# Substitutions in a minibinder against a Chitinophaga BACON domain-containing protein

The target is a BACON domain-containing protein from Chitinophaga.

Target sequence: MKLLRNYSLLALLFSLVFIGCSKDDDPKPSSSSHKVYFKAIASTGSEISVAVYGYDSKTTTASSLTGTTWTSPEIDVPAGTNAALAVVSATGANASSTLKLQVYVDGEMKDEGTSSGQVLSASVSYEF

Starting minibinder: GKKIFKFIKEIIIKLFEALAKKNPKFADFYKKIINKIDDDDDDEEGVKFFFETMKKFMQKILKD

A model of the two together, with the target as the first chain:
Amino acid sequence: MKLLRNYSLLALLFSLVFIGCSKDDDPKPSSSSHKVYFKAIASTGSEISVAVYGYDSKTTTASSLTGTTWTSPEIDVPAGTNAALAVVSATGANASSTLKLQVYVDGEMKDEGTSSGQVLSASVSYEF
Amino acid sequence: GKKIFKFIKEIIIKLFEALAKKNPKFADFYKKIINKIDDDDDDEEGVKFFFETMKKFMQKILKD
């Protein structure tokens, strides 16, 4: 019999003790949860193709993207997170083509990465 | 911090894996290079070198 099954019974009894703790929340620290999204803007004639975005090691790959703009879904970033970050790949029409990649935290743009040329790759990060 | 460059390297790797699925020439190069890259280089300079090396190869493919 596995030890994990016995702990399930103990956890059930332990959860009854925690019922009162749900009403006594600690004050929120300076590092709170955040809402984050990313936006990519490529110059005319460019094609965005792949984005990877998220926080810390929890990331999502969006492939088969098209067009000159991309906006990520809004993500809920928990308190205690180290960084939000993204990288985007695009193909430019010429050597003057550009790509901007922005990070928004709680509705405010915090940083921007850029790239230029026919191979466009930009990254952005924000440390909490 | 040093932690942020580990995270940046992780998403760059995921980006290039996704690109390799879309482009057979890039996939062939990526397979050869990934086995030769030292996993100990999670600092800023190592991550920059990795990213720039892969970008230069993509530029070469585009010109062929």

All structures here are computer models, and all effects on binding are predicted from them rather than measured.

1. With I4N+E10Y+L15M, the modelled interface deteriorates sharply. All three positions lie in the binder's first helix, where I4 rests against target A83 and E127, E10 hydrogen-bonds to target S57, and L15 covers target V50, V87 and S89. The variant cannot be placed reliably on the target, and the loss cannot be assigned to one substitution. The starting design remains the baseline.

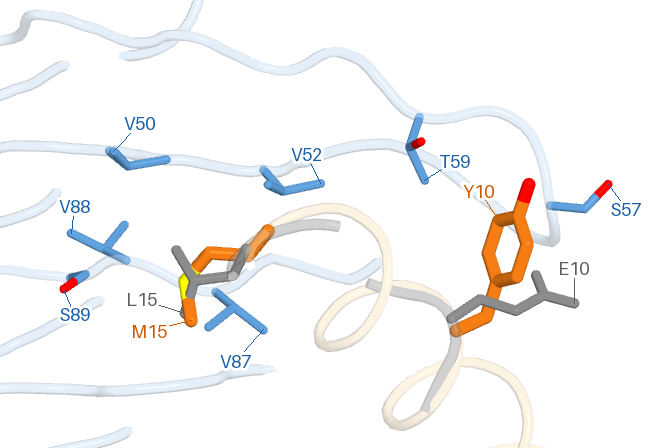
L15M and E10Y near target V50, S57, V87 and S89, with old side chains gray, new ones orange and target residues blue. Throughout, dashed lines are the polar contacts of just the one model drawn; some don't hold up in repeat predictions, and the text doesn't count them.

2. E10D+L19K+L62V is strongly disfavored by the calculation. It shortens the side chain bonded to target S57, puts a charge in place of the leucine against target S89, and trims a third-helix leucine that meets target Q118. No dependable binding geometry emerges to show which change matters most.

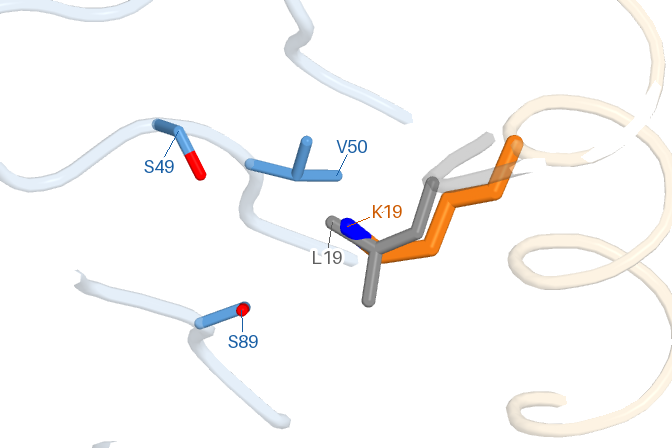
L19K, overlaid on the baseline pose, near target S49, V50 and S89.

3. Predicted affinity decreases with I4G. The isoleucine lies against target A83 and E127, whereas glycine only grazes E127. Lost nonpolar contact is a likely cause, and glycine's flexibility may also loosen the start of the helix.

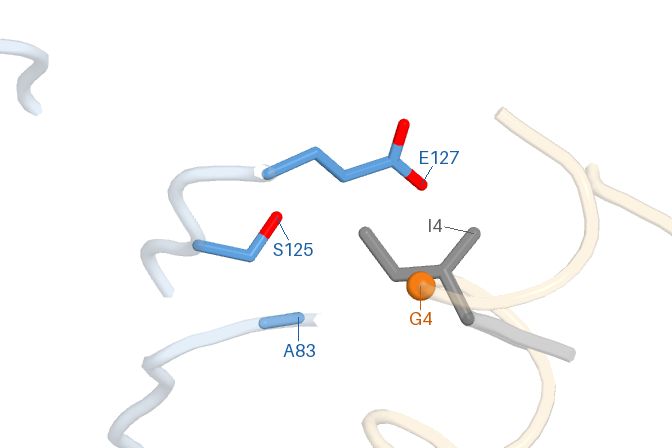
I4G beside target A83, S125 and E127.

4. L19Q is predicted to be severely damaging. The leucine contacts only S89, on a target strand, yet a polar amide of similar size leaves the model without a credible docking position. One contact hardly explains so large an effect; the leucine may also support the binder's own fold.

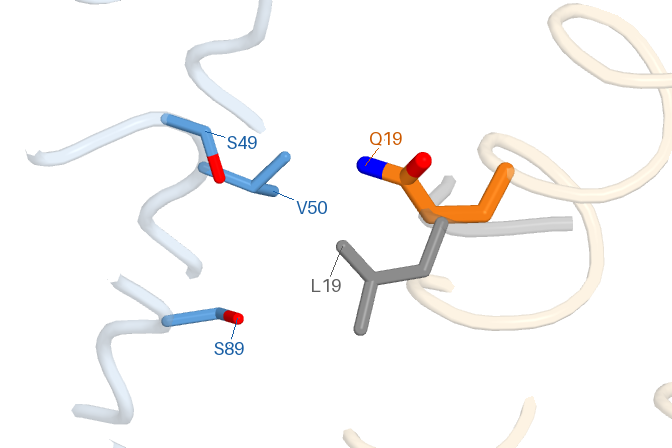
L19Q, overlaid on the baseline pose, near target S49, V50 and S89.

5. F51Y is predicted to stabilize the complex. In the binder's third helix, phenylalanine lies against target V87 and S121. Tyrosine gives up the V87 contact but stays against S121 and hydrogen-bonds to both its side chain and its backbone. The added hydroxyl appears to suit this polar stretch of strand, and F51Y enters the baseline.

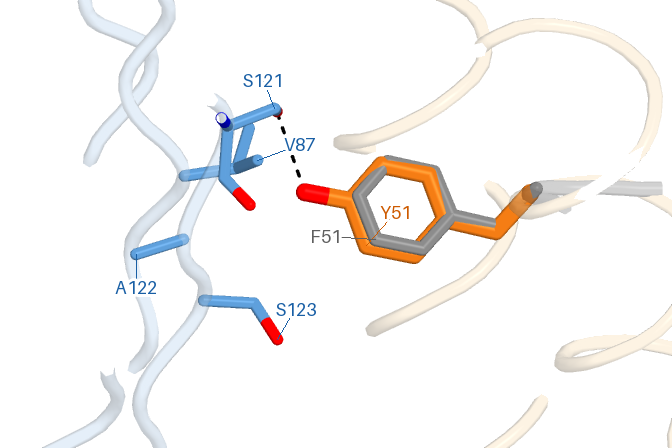
F51Y beside target V87, S121, A122 and S123.

6. The calculation weighs heavily against I4L+L15M+A18S. Binder position 4 loses target A83 and S125, retaining only E127. Methionine at 15 keeps target V87 and S89 but loses V50, which serine at 18 still touches. The binder also settles differently. Thinner nonpolar contact along the first helix is a plausible cause, though the three effects cannot be separated.

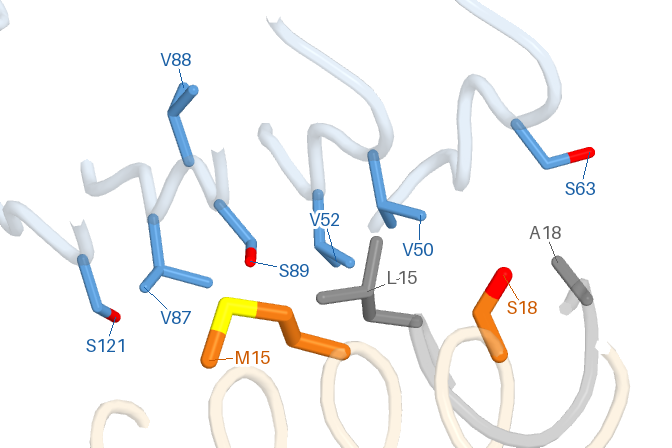
L15M and A18S near target V50, V52, V87 and S89.

7. G1M is predicted to destabilize the complex greatly. In the baseline, this glycine at the binder's N-terminus makes a backbone hydrogen bond to target E127. With methionine, the binder's placement becomes uncertain. A long nonpolar side chain may fit poorly beside the carboxylate, but no reliable structure is available to show it.

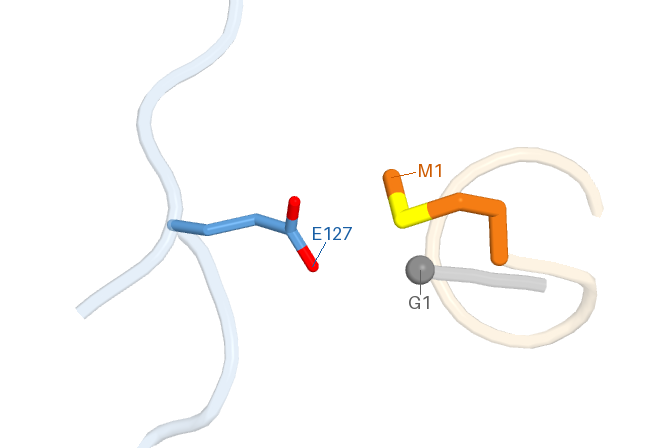
G1M, overlaid on the baseline pose, near target E127.

8. Predicted affinity decreases steeply with K14T. From the first helix, the lysine lays its hydrocarbon stem against target V52 and hydrogen-bonds to target T59. The variant yields no trustworthy complex. Threonine is probably too short to do both jobs, and its branching is less suited to a helix.

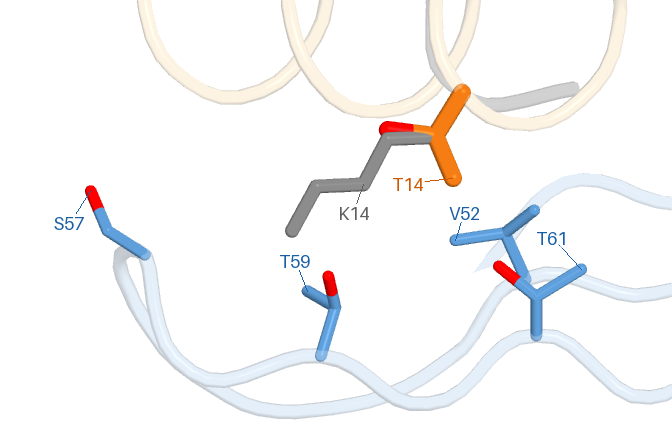
K14T, overlaid on the baseline pose, near target V52, S57, T59 and T61.

9. F7R+E10F+I11F is predicted to be tolerated, with no clear gain. Arginine at 7 turns a contact with target D56 into a salt bridge and touches target N82 and L85. Phenylalanine at 10 trades the hydrogen bond to target S57 for packing against S57 and T59. At 11, the ring keeps target V52, T59, L85 and V87, loses A86, and reaches Y53 and G54. Elsewhere, binder L15 gains target V88, but binder I4 loses target A83 and binder K14 its bond to target T59. Gains and losses may cancel, and the baseline stands.

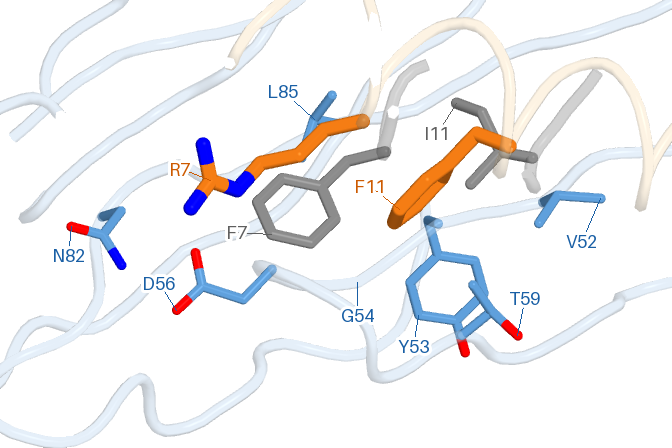
I11F and F7R among target V52, Y53, G54, D56, T59, N82 and L85.

10. I11H leaves the modelled interface about level with the baseline and is not retained. Histidine preserves the contacts with target V52, T59, L85 and V87 and exchanges A86 for Y53. The binder moves, bringing its E10 against target S57 and its K14 against target T59, while the hydrogen bonds from K14 to T59 and from binder G1 to target E127 disappear. Covering this patch seems to matter more than having a strictly aliphatic side chain.

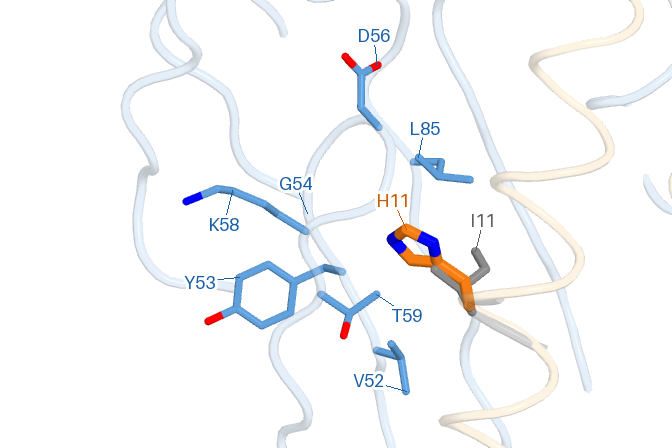
I11H near target V52, Y53, T59 and L85, with the old binder overlaid on the new pose.

11. The calculation is essentially indifferent to F7Y. The ring still lies against target D56 and L85, and the new hydroxyl bonds to N82 in a target loop. That bond may only repay the cost of taking these polar groups out of water. The baseline keeps phenylalanine.

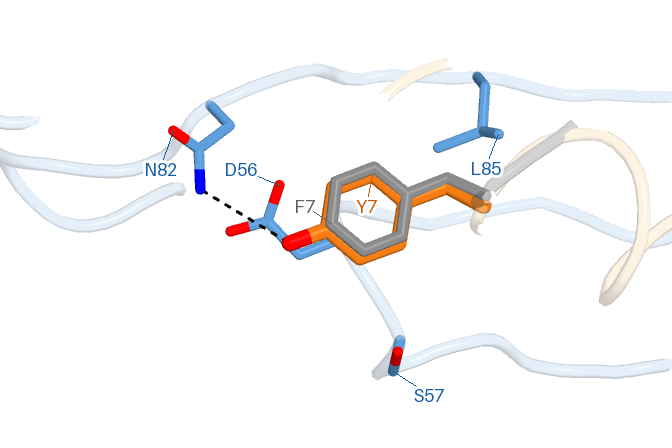
F7Y beside target D56, S57, N82 and L85.

12. With I8M, the modelled interface improves. Isoleucine at this first-helix position only brushes target L85 and S125, while methionine makes firm contact with L85. Its longer, flexible side chain presumably closes a gap over the nonpolar strand residue. I8M joins F51Y in the baseline.

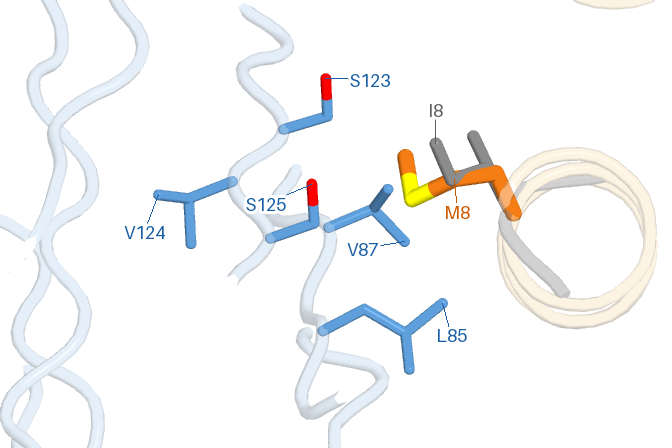
I8M near target L85, V87, S123 and S125.

13. I4F+L19A+K63A is predicted to be highly damaging. It enlarges the residue against target A83, S125 and E127, shrinks the one against target S89, and removes a third-helix lysine with no persistent target contact. The model finds no convincing arrangement. Positions 4 and 19 are the likelier culprits, given their earlier sensitivity, but neither is isolated here.

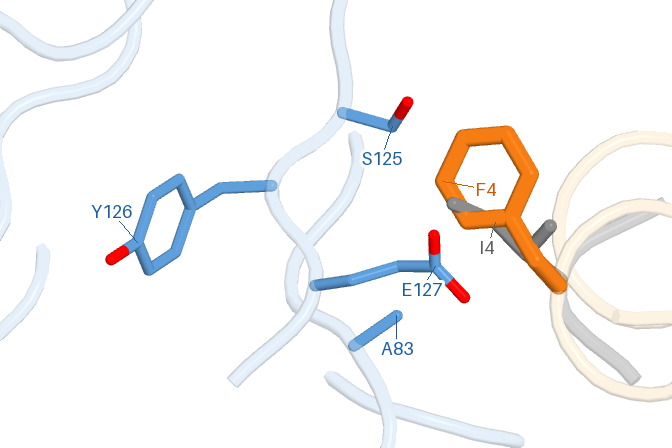
I4F, overlaid on the baseline pose, near target A83, S125 and E127.

14. G1S+F7Y+Y51M is favored by the calculation. Glycine 1 has no lasting target contact in the current baseline, whereas serine bonds to target E127 through both backbone and side chain. Tyrosine at 7 again hydrogen-bonds to target N82. Methionine at 51 abandons the bonds to target S121 and A122 and meets F14 in a target helix. As the binder repositions, its K14 gains a bond to the backbone of target T59, and its K55 and L62 meet target V119 and Q118, respectively. Binder I4 loses target A83, and binder L15 loses target V52 and S89. F7Y alone was neutral earlier, but credit cannot be apportioned within this combination. All three substitutions enter the baseline.

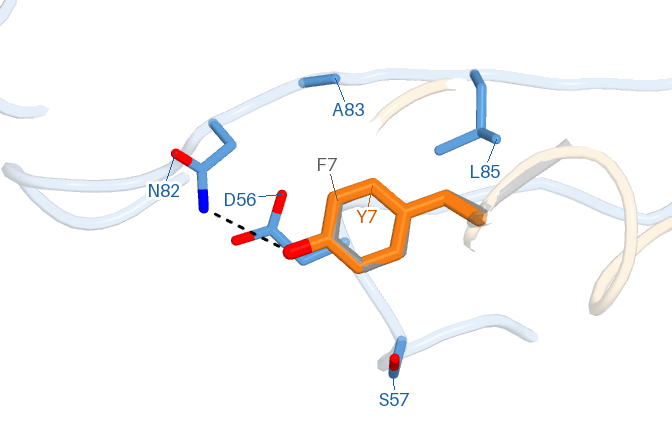
F7Y near target D56, N82 and L85, with the old binder overlaid on the new pose.

15. The modelled interface deteriorates with I11L+M54H+K55R. Leucine at 11 touches the same target residues as isoleucine, and position 54, in the third helix, merely swaps a glancing contact with target S121 for one with V119. Arginine at 55 stays against target V119 but lacks the lysine's bond to the backbone of target S116. The binder shifts, and its K14 loses the bond to the backbone of target T59. New contacts from binder I4, M8 and L15, to target A83, S123 and V52 respectively, apparently fail to offset the lost hydrogen bonds. The baseline is unchanged.

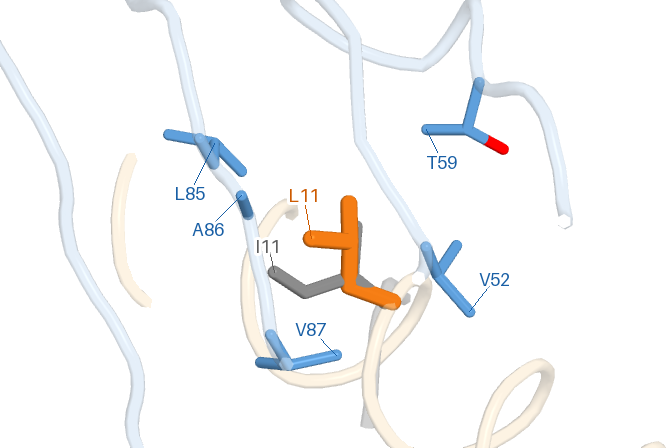
I11L among target V52, T59, L85, A86 and V87.

16. Predicted affinity holds roughly steady with E10L, and the baseline keeps glutamate. Leucine rests against target S57 instead of hydrogen-bonding to it, so that bond appears dispensable. Binder I11 and K14 also lose their interactions with target T59, and the contacts do not explain why this costs so little.

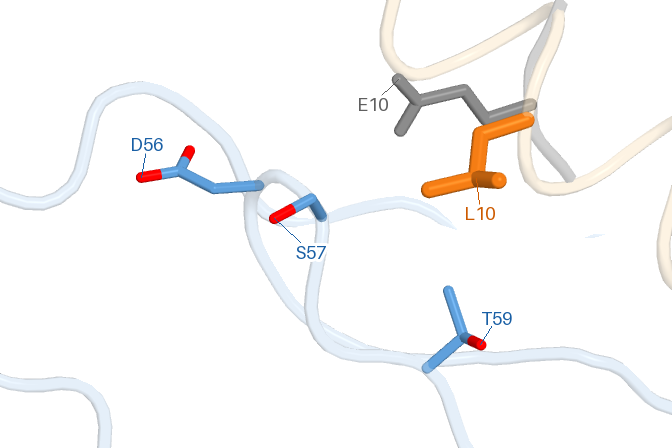
E10L beside target D56, S57 and T59.

The best design is variant 14, which differs from the start by G1S+F7Y+I8M+F51M. Its interface is modelled with confidence, and the calculation favors it over the starting design by a wide margin.

Final minibinder: SKKIFKYMKEIIIKLFEALAKKNPKFADFYKKIINKIDDDDDDEEGVKFFMETMKKFMQKILKD

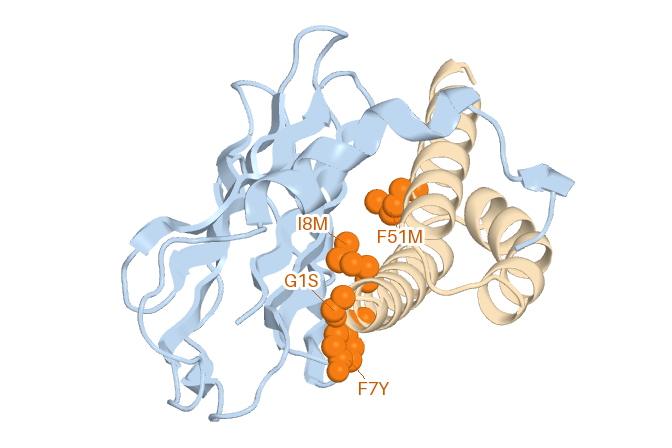
The whole final complex, with the target pale blue, the binder pale orange and side chains that differ from the start as orange spheres.

Against this target, the predictions favor a helix that covers the nonpolar strand residues V50, V52, L85 and V87. Binder I11, L15 and A18 provide much of that cover, and methionine at 8 extends it. Position 11 needs some bulk but accepts a ring. Binder position 14 favors lysine, long enough to span target V52 and T59. Isoleucine is the best residue seen at binder position 4, as is leucine at 19, although L19 makes no steady target contact in the final model.

The edges allow more choice. Binder position 7 takes either phenylalanine or tyrosine beside target D56, N82 and L85, and position 10 accepts glutamate or leucine beside target S57. At position 1, the favored design has a small hydrogen-bonding residue facing target E127. In the third helix, binder K55, M58, Q59 and L62 gather around target V119, with K55 also bonding to the backbone of target S116. Position 51 can use tyrosine against target S121 or, in the final combination, methionine against target F14.

The clearest substitutions to avoid, each predicted to be damaging alone, are methionine at binder position 1, glycine at 4, threonine at 14 and glutamine at 19. An added hydrogen bond or salt bridge does not by itself ensure a predicted gain, so each change is best judged together with the contacts it displaces.